Student: The target is a DUF721 domain-containing protein from Candidatus Berkelbacteria: MSFEKISETIKKRYPSQPLQASQIVAVAQKVLKGEAQAISYSEGSLRVSVPNPYVASEMRAQSQVIIQAINHKLGRETIERLVFRLG

The starting nanobody, numbered sequentially along its chain, is: QVQLVESGGGLVQAGGSLRLSCAASGNIFSNSAVGWYRQTPGSQRELVATIALRAGSNAGNTNYVDSVKGRFTISGDNAKNTVYLQMSSLKPEDTAVYYCNLLRLRDGGEGFYTYWGQGTQVTVSS

Folding the sequences together gives this model.
């Protein structure tokens, strides 16, 4: 049995740990950068602070594309919706 | 800057089919997500379908709204820098201006650019 085979067997037996909310927020913040601030994550919802109503309206219209980009970077289908607030 | 050009709209009878194209200038399929949206007068743009794209792959993670599942298919062609929306079993309720939206991650995955096309009209007659 090769070293790679043993490593694969161990990974299958001990799957990856769930993502922490802080990891999700950090990855989301990298995607959002200066456009908005990722505040918190809970149960599929990413809370996002935006600087004004026009940014909120634009990001709401694009929310599913933004979600896809963040989830793609996370490597998992984690975020389901964005929840916006001003400020 | 990236330009998006939608095409393939037009007038079609109910039950018919159309294929919309969203052609982009330059290579956009590295760390990008594309959405098709539609808008009727007096309403906000609403999502239809999304695809997350990677370089070297025409396949990606797709999502659809319930009202179009089983009738519409979103797909990519990396070689042509184009995303398609294949629409089948069209209904009068599908009448709208269809827009593509590109979200392109900056190098290093920090920050993004967003782009909208000018839209293409789809009209489904009974």
């Amino acid at each position: 049995m090769s070293f790679e085979k043993i490593s694969e067997t161990i990974k299958k037996r001990y799957p990856s740990q769930p993502l922490q909310a802080s990891q999700i927020v950090a990855v989301a913040q990298k995607v959002l950068k200066g456009e908005a601030q990722a505040i918190s994550y809970s149960e599929g919802s990413l809370r996002v602070s935006v600087p004004n109503p026009y940014v909120a309206s634009e990001m709401r219209a694009q929310s599913q594309v933004i979600i896809q980009a963040i989830n793609h970077k996370l490597g998992r289908e984690t975020i389901e919706r964005l929840v916006f607030r001003l400020g | 800057q990236v330009q998006l050009v939608e095409s393939g709209g037009g007038l079609v009878q109910a039950g018919g089919s159309l294929r919309l194209s969203c052609a982009a200038s330059g290579n956009i399929f590295s760390n990008s997500a594309v959405g098709w949206y539609r808008q009727t007068p007096g309403s906000q743009r609403e999502l239809v379908a999304t695809i997350a794209l990677r370089a070297g792959s025409n396949a990606g993670n797709t999502n659809y709204v319930d009202s179009v599942k089983g009738r519409f298919t979103i797909s990519g062609d990396n070689a042509k820098n184009t995303v398609y929306l294949q629409m089948s079993s069209l209904k009068p309720e599908d009448t709208a201006v269809y827009y593509c939206n590109l979200l392109r991650l900056r190098d290093g995955g920090e920050g993004f650019y967003t782009y909208w096309g000018q839209g293409t009209q789809v009209t489904v007659s009974s």

Tutor: Every structure and outcome here is computed rather than measured.

Student: What comes of changing the binder's Ser32 to Gly and Gly109 to Phe?

Tutor: Ser32 in CDR1 has no steady contact, while Gly109 in CDR3 grazes target Lys30, Val31 and Lys73. The variant scores below the start and has no reliable pose. Either substitution could be responsible.

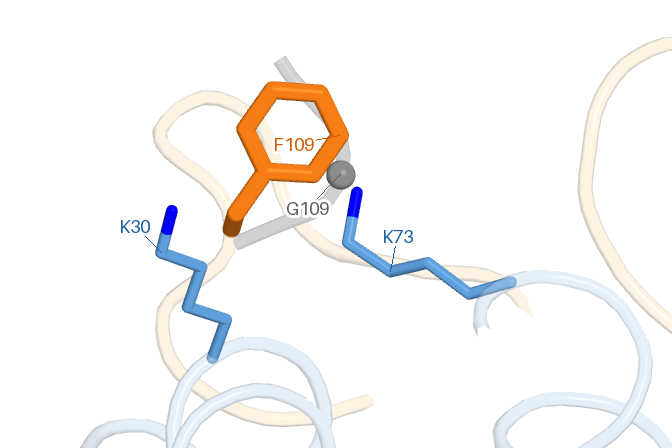
Gly109 to Phe is overlaid on the earlier pose, with the old residue gray, the new orange, and target Lys30 and Lys73 blue. Each close-up shows one of several predicted models, with close polar atoms joined by dashes; the text goes by what most predictions agree on, which may be fewer bonds.

Student: And Val34 to Ile with Gly109 to Tyr?

Tutor: Val34 in CDR1 only brushes target Val65. This pair also scores below the start, with no dependable placement. Both variants put a ring at 109, so crowding there is plausible.

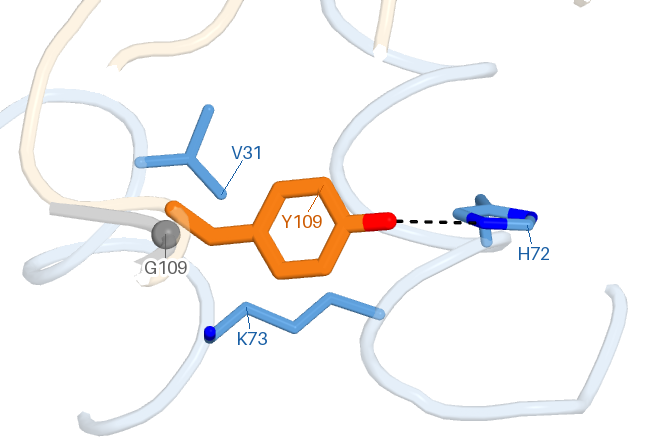
Gly109 to Tyr appears with target Val31, His72 and Lys73.

Student: How about Ala33 to Trp, Gly35 to Met and Thr114 to Ser?

Tutor: In CDR1, Ala33 rests against target Gln68 and Gly35 skims Val65; Thr114 in CDR3 meets target Gln62. Scoring above the start, this becomes the working design. Trp33 covers target Val65, Gln68 and Ala69 and hydrogen-bonds to Gln68, Met35 presses on Val65, and Ser114 has no steady partner.

The pose shifts: binder Phe112 gains target Val65 and Ala69, while binder Leu47 loses Gln64 and Thr50 loses Gln68. Burying more of the target helix's nonpolar surface may help, but no single substitution can take the credit.

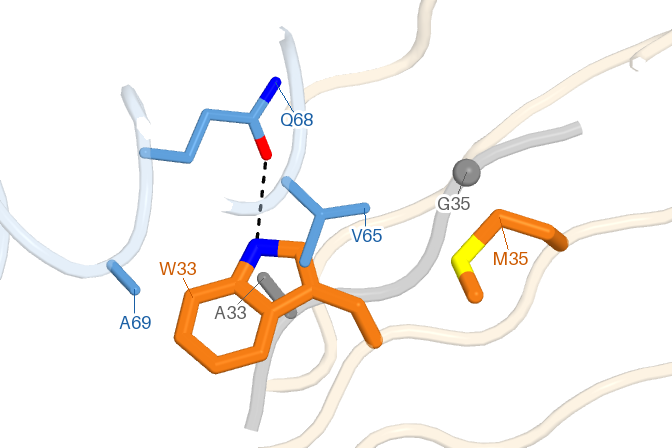
Ala33 to Trp and Gly35 to Met appear with target Val65, Gln68 and Ala69.

Student: What about Gly108 to Glu, Glu110 to Trp and Gly111 to Ala in CDR3?

Tutor: Gly108 has no lasting contact, Glu110 forms a salt bridge with target Lys33, and Gly111 hydrogen-bonds backbone to backbone with target Lys30 and Val31. The variant scores far below the working design, its pose unresolved. Tryptophan cannot keep the salt bridge, and alanine may distort the bonded backbone.

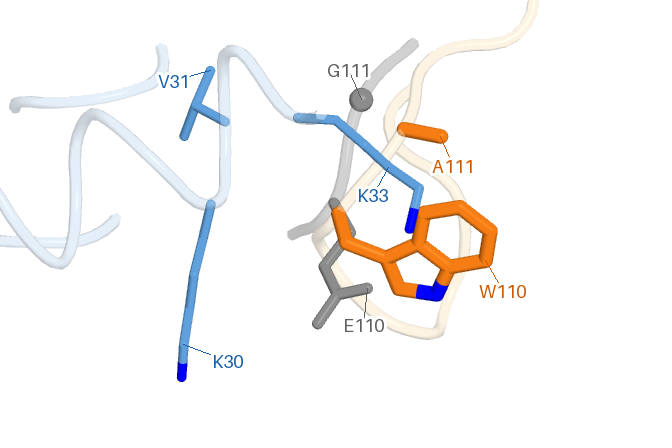
Glu110 to Trp and Gly111 to Ala are overlaid on the earlier pose with target Lys30, Val31 and Lys33.

Student: And Gly108 to Arg alone?

Tutor: That glycine has no steady partner, and the variant scores far below the working design. No clear pose emerges, but the target's lysines near this loop may repel a long, positive side chain.

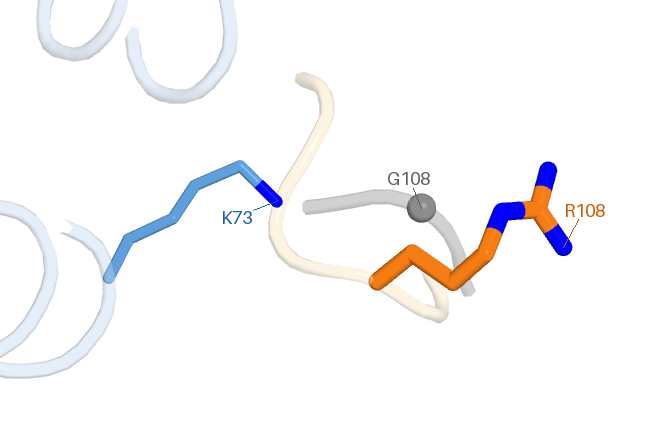
Gly108 to Arg appears with target Lys73.

Student: What of Leu103 to Val, Gly108 to Asn and Gly109 to Asn?

Tutor: Leu103 in CDR3 lies against target Gln62 and Val65, Gly108 remains free, and Gly109 now bonds to the backbone of target Val31. Together they score far below the working design, without a credible pose. Valine may reach too short, or the loop may need a glycine's flexibility.

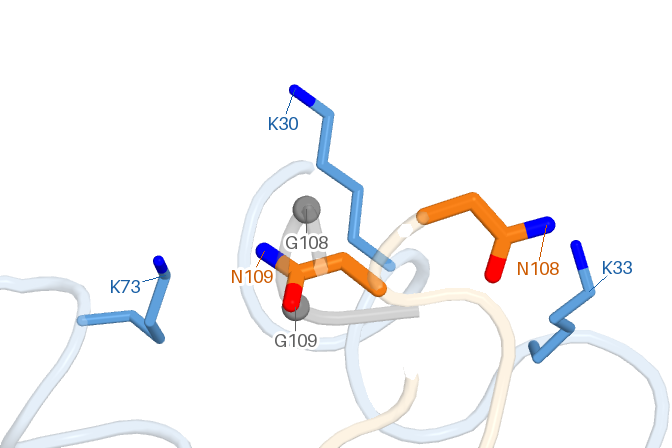
Gly108 to Asn and Gly109 to Asn are overlaid on the earlier pose with target Lys30, Lys33 and Lys73.

Student: How do Trp33 to Ala, Met35 to Gly and Arg104 to Lys fare?

Tutor: Trp33 and Met35 share target Val65, with Trp33 also on Gln68 and Ala69; Arg104 in CDR3 has no stable contact. The variant scores below the working design, and its placement is uncertain. Lost packing around Val65 is a possible cause.

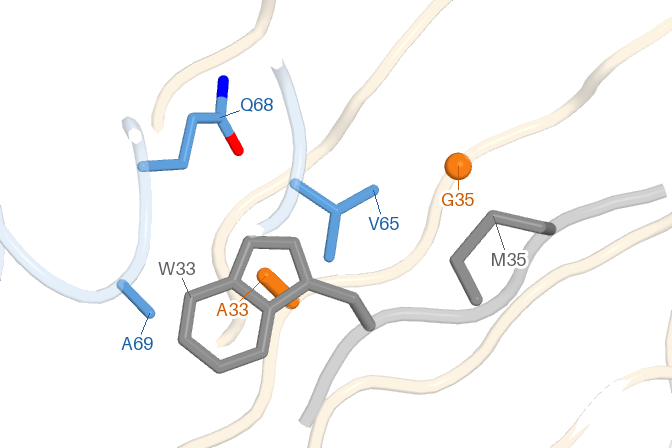
Trp33 to Ala and Met35 to Gly appear with target Val65, Gln68 and Ala69.

Student: And Trp33 to Gly?

Tutor: This removes the same ring and its hydrogen bond to target Gln68. It scores above the working design and is carried forward. Gly33 merely grazes target Val65, and binder Phe112 leaves that residue. However, binder Ala52 settles against target Gln64 and Val65, and binder Leu53 makes a backbone hydrogen bond to Gln68. Removing bulk apparently lets CDR2 approach the helix. Since the ring is dispensable, the previous variant may have suffered from losing Met35.

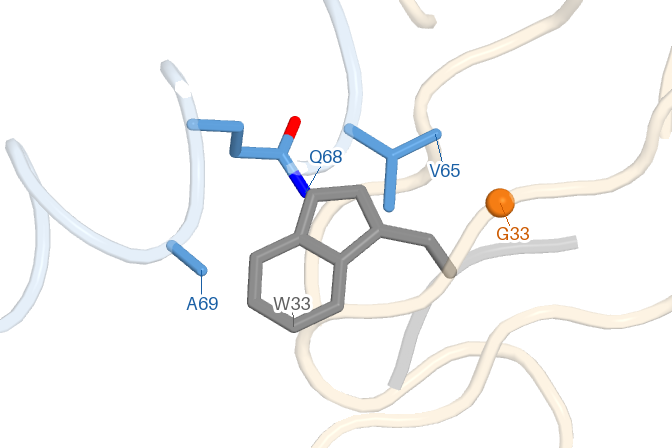
Trp33 to Gly appears with target Val65, Gln68 and Ala69.

Student: What happens with Ile51 to Val, Gly108 to Ser and Gly111 to Leu?

Tutor: Ile51 in CDR2 brushes target Val65, while the backbones of Gly108 and Gly111 bond to target Lys73 and Val31, respectively. This scores far below the working design and lacks a trustworthy pose. Leucine might obstruct the close backbone pairing, though its effect is not isolated.

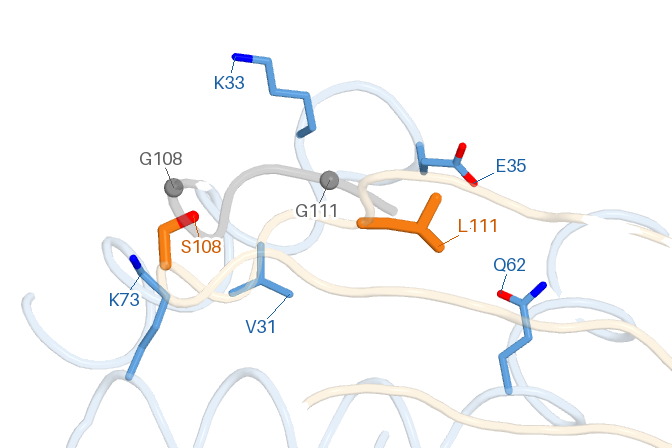
Gly111 to Leu and Gly108 to Ser are overlaid on the earlier pose with target Val31, Lys33 and Lys73.

Student: And Ala55 to Gly with Gly109 to Ala?

Tutor: Ala55 in CDR2 has no steady contact; Gly109 skims target Lys30, Val31 and Lys73. The pair scores far below the working design, with no settled pose. Even a methyl group may be too much at 109, although a looser CDR2 could contribute.

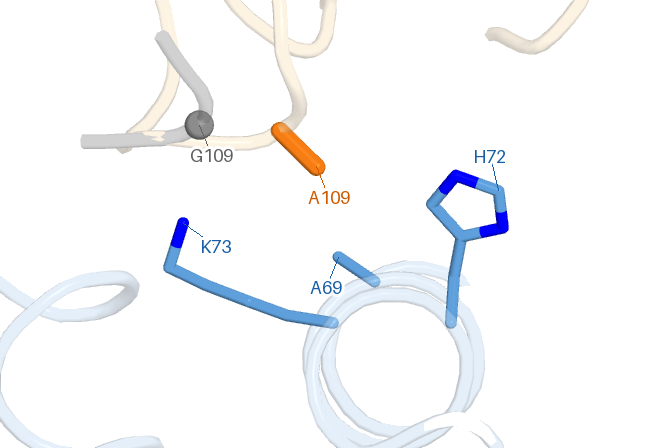
Gly109 to Ala appears with target Ala69, His72 and Lys73.

Student: How about Ser32 to Arg and Arg54 to Phe?

Tutor: Ser32 now lightly touches target Val65 and Gln68, and Arg54 in CDR2 brushes Gln68. The variant scores far below the working design and cannot be placed reliably. Those faint contacts do not explain the drop.

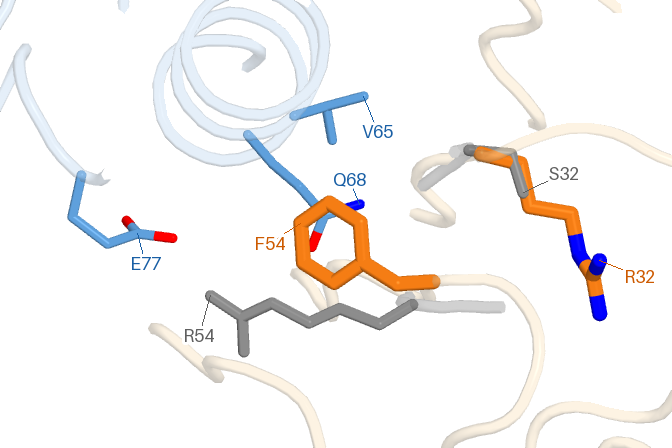
Arg54 to Phe and Ser32 to Arg are overlaid on the earlier pose with target Val65, Gln68 and Glu77.

Student: What does Gly109 to Asn do by itself?

Tutor: The glycine just reaches target Lys30, Val31 and Lys73. Asparagine scores far below the working design, leaving the pose undetermined. This isolates position 109, where the loop probably needs a tight fit or backbone angles that favor glycine.

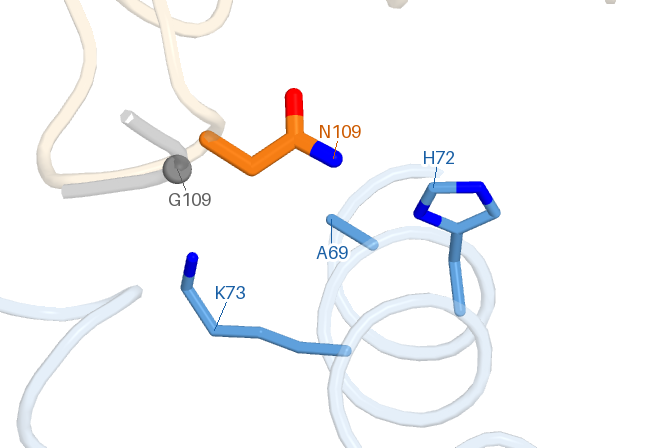
Gly109 to Asn appears with target Ala69, His72 and Lys73.

Student: And Thr50 to Lys?

Tutor: Thr50 in CDR2 grazes target Ala61 and Val65. With lysine, the binder scores far below the working design and finds no convincing pose. A long, charged side chain probably fits poorly against that nonpolar patch.

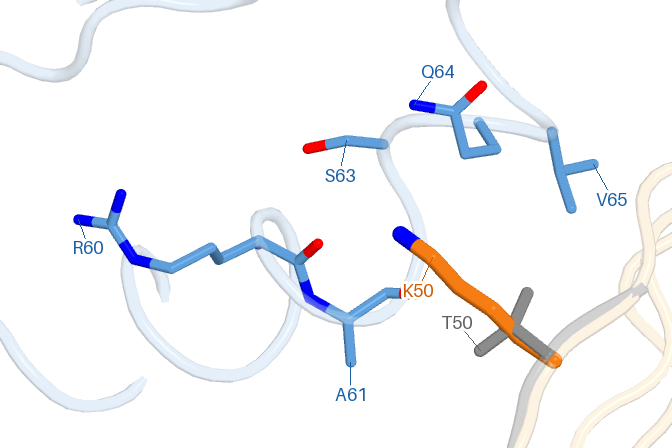
Thr50 to Lys is overlaid on the earlier pose with target Ala61, Gln64 and Val65.

Student: What about Phe112 to Pro?

Tutor: This CDR3 ring nestles against target Val31, Ile66 and Ala69. Proline scores far below the working design, with no reliable placement. It likely gives up hydrophobic packing across two helices while constraining the backbone beside binder Gly111.

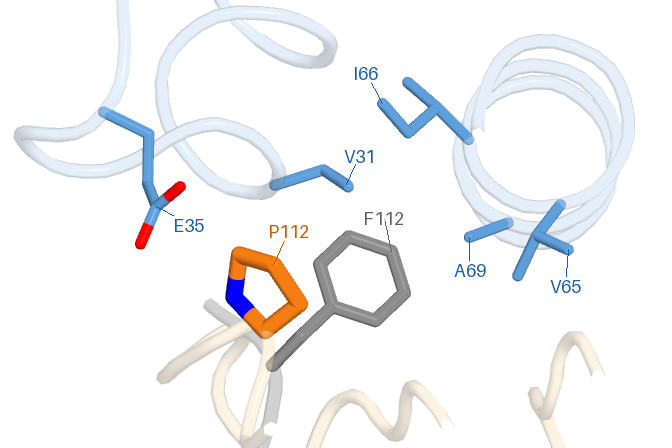
Phe112 to Pro is overlaid on the earlier pose with target Val31, Ile66 and Ala69.

Student: And Leu53 to Phe with Gly108 to Asn?

Tutor: Both hydrogen-bond through their backbones, Leu53 to target Gln68 and Gly108 to target Lys73. The variant scores above the working design and replaces it. Phe53 keeps its bond, whereas Asn108 only brushes Lys73. The contacts do not explain the gain, but position 108 evidently can accept a neutral, polar side chain.

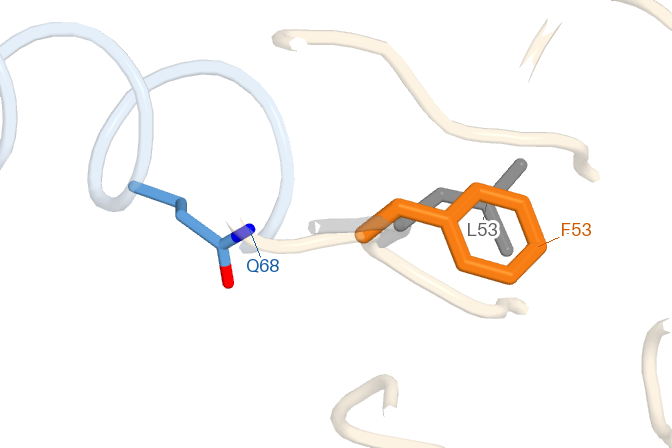
Leu53 to Phe appears with target Gln68.

Student: How does Phe53 to Asp fare?

Tutor: Phe53 holds target Gln68 through its backbone. Aspartate scores below the working design, although that bond survives and binder Met35 gains target Gln62. The contacts give no clear reason; a charge near the interface may be costly to desolvate.

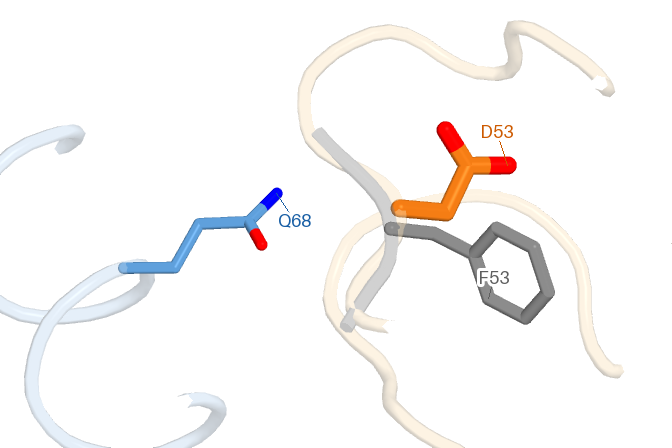
Phe53 to Asp appears with target Gln68.

Student: What of Gly109 to Tyr with Phe112 to Leu?

Tutor: Gly109 skims target Lys30, Val31 and Lys73, while Phe112 rests on target Val31, Ile66 and Ala69. The pair scores far below the working design, its pose unclear. Losing the glycine could suffice, so leucine's own effect is unknown.

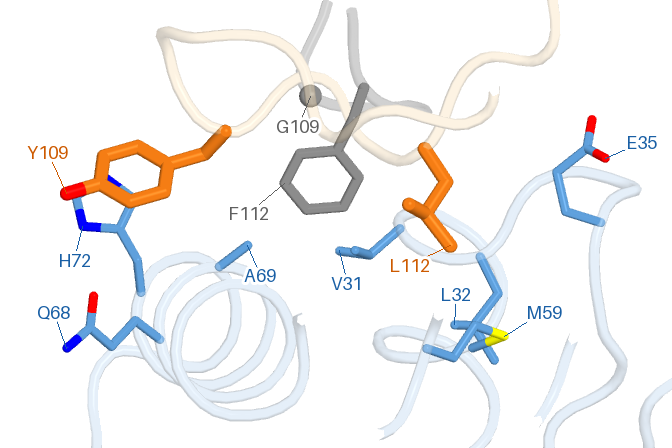
Phe112 to Leu and Gly109 to Tyr appear with target Val31, Ala69 and His72.

Student: Which design comes out best overall?

Tutor: The one carrying Ala33 to Gly, Gly35 to Met, Leu53 to Phe, Gly108 to Asn and Thr114 to Ser. It scores far above the start, with moderate confidence in its predicted interface: QVQLVESGGGLVQAGGSLRLSCAASGNIFSNSGVMWYRQTPGSQRELVATIAFRAGSNAGNTNYVDSVKGRFTISGDNAKNTVYLQMSSLKPEDTAVYYCNLLRLRDNGEGFYSYWGQGTQVTVSS

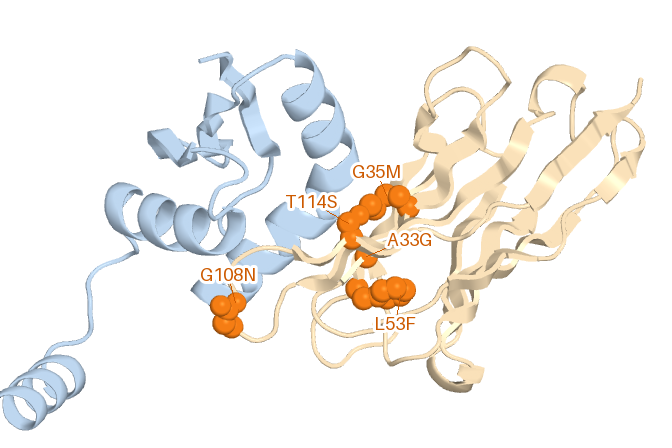
The final complex shows the target in pale blue, the binder in pale orange and the changed side chains as orange spheres.

Student: So what does this target want from a binder?

Tutor: The predictions favor nonpolar cover for its helices: binder Phe112 on target Val31, Ile66 and Ala69, binder Leu103 and Ala52 around target Val65, binder Leu105 on target Ala69, and framework Tyr37 and Leu47 on target Ala61. Polar anchors complete the fit, with binder Glu110 pairing with target Lys33, and the backbones of binder Gly111 and Phe53 bonding to target Val31 and Gln68.

In the binder, they favor glycine at 109, glycine over tryptophan at 33 and, less certainly, glycine at 111 and methionine at 35. They disfavor long, positive side chains at 50 and 108, aspartate at 53 and proline at 112.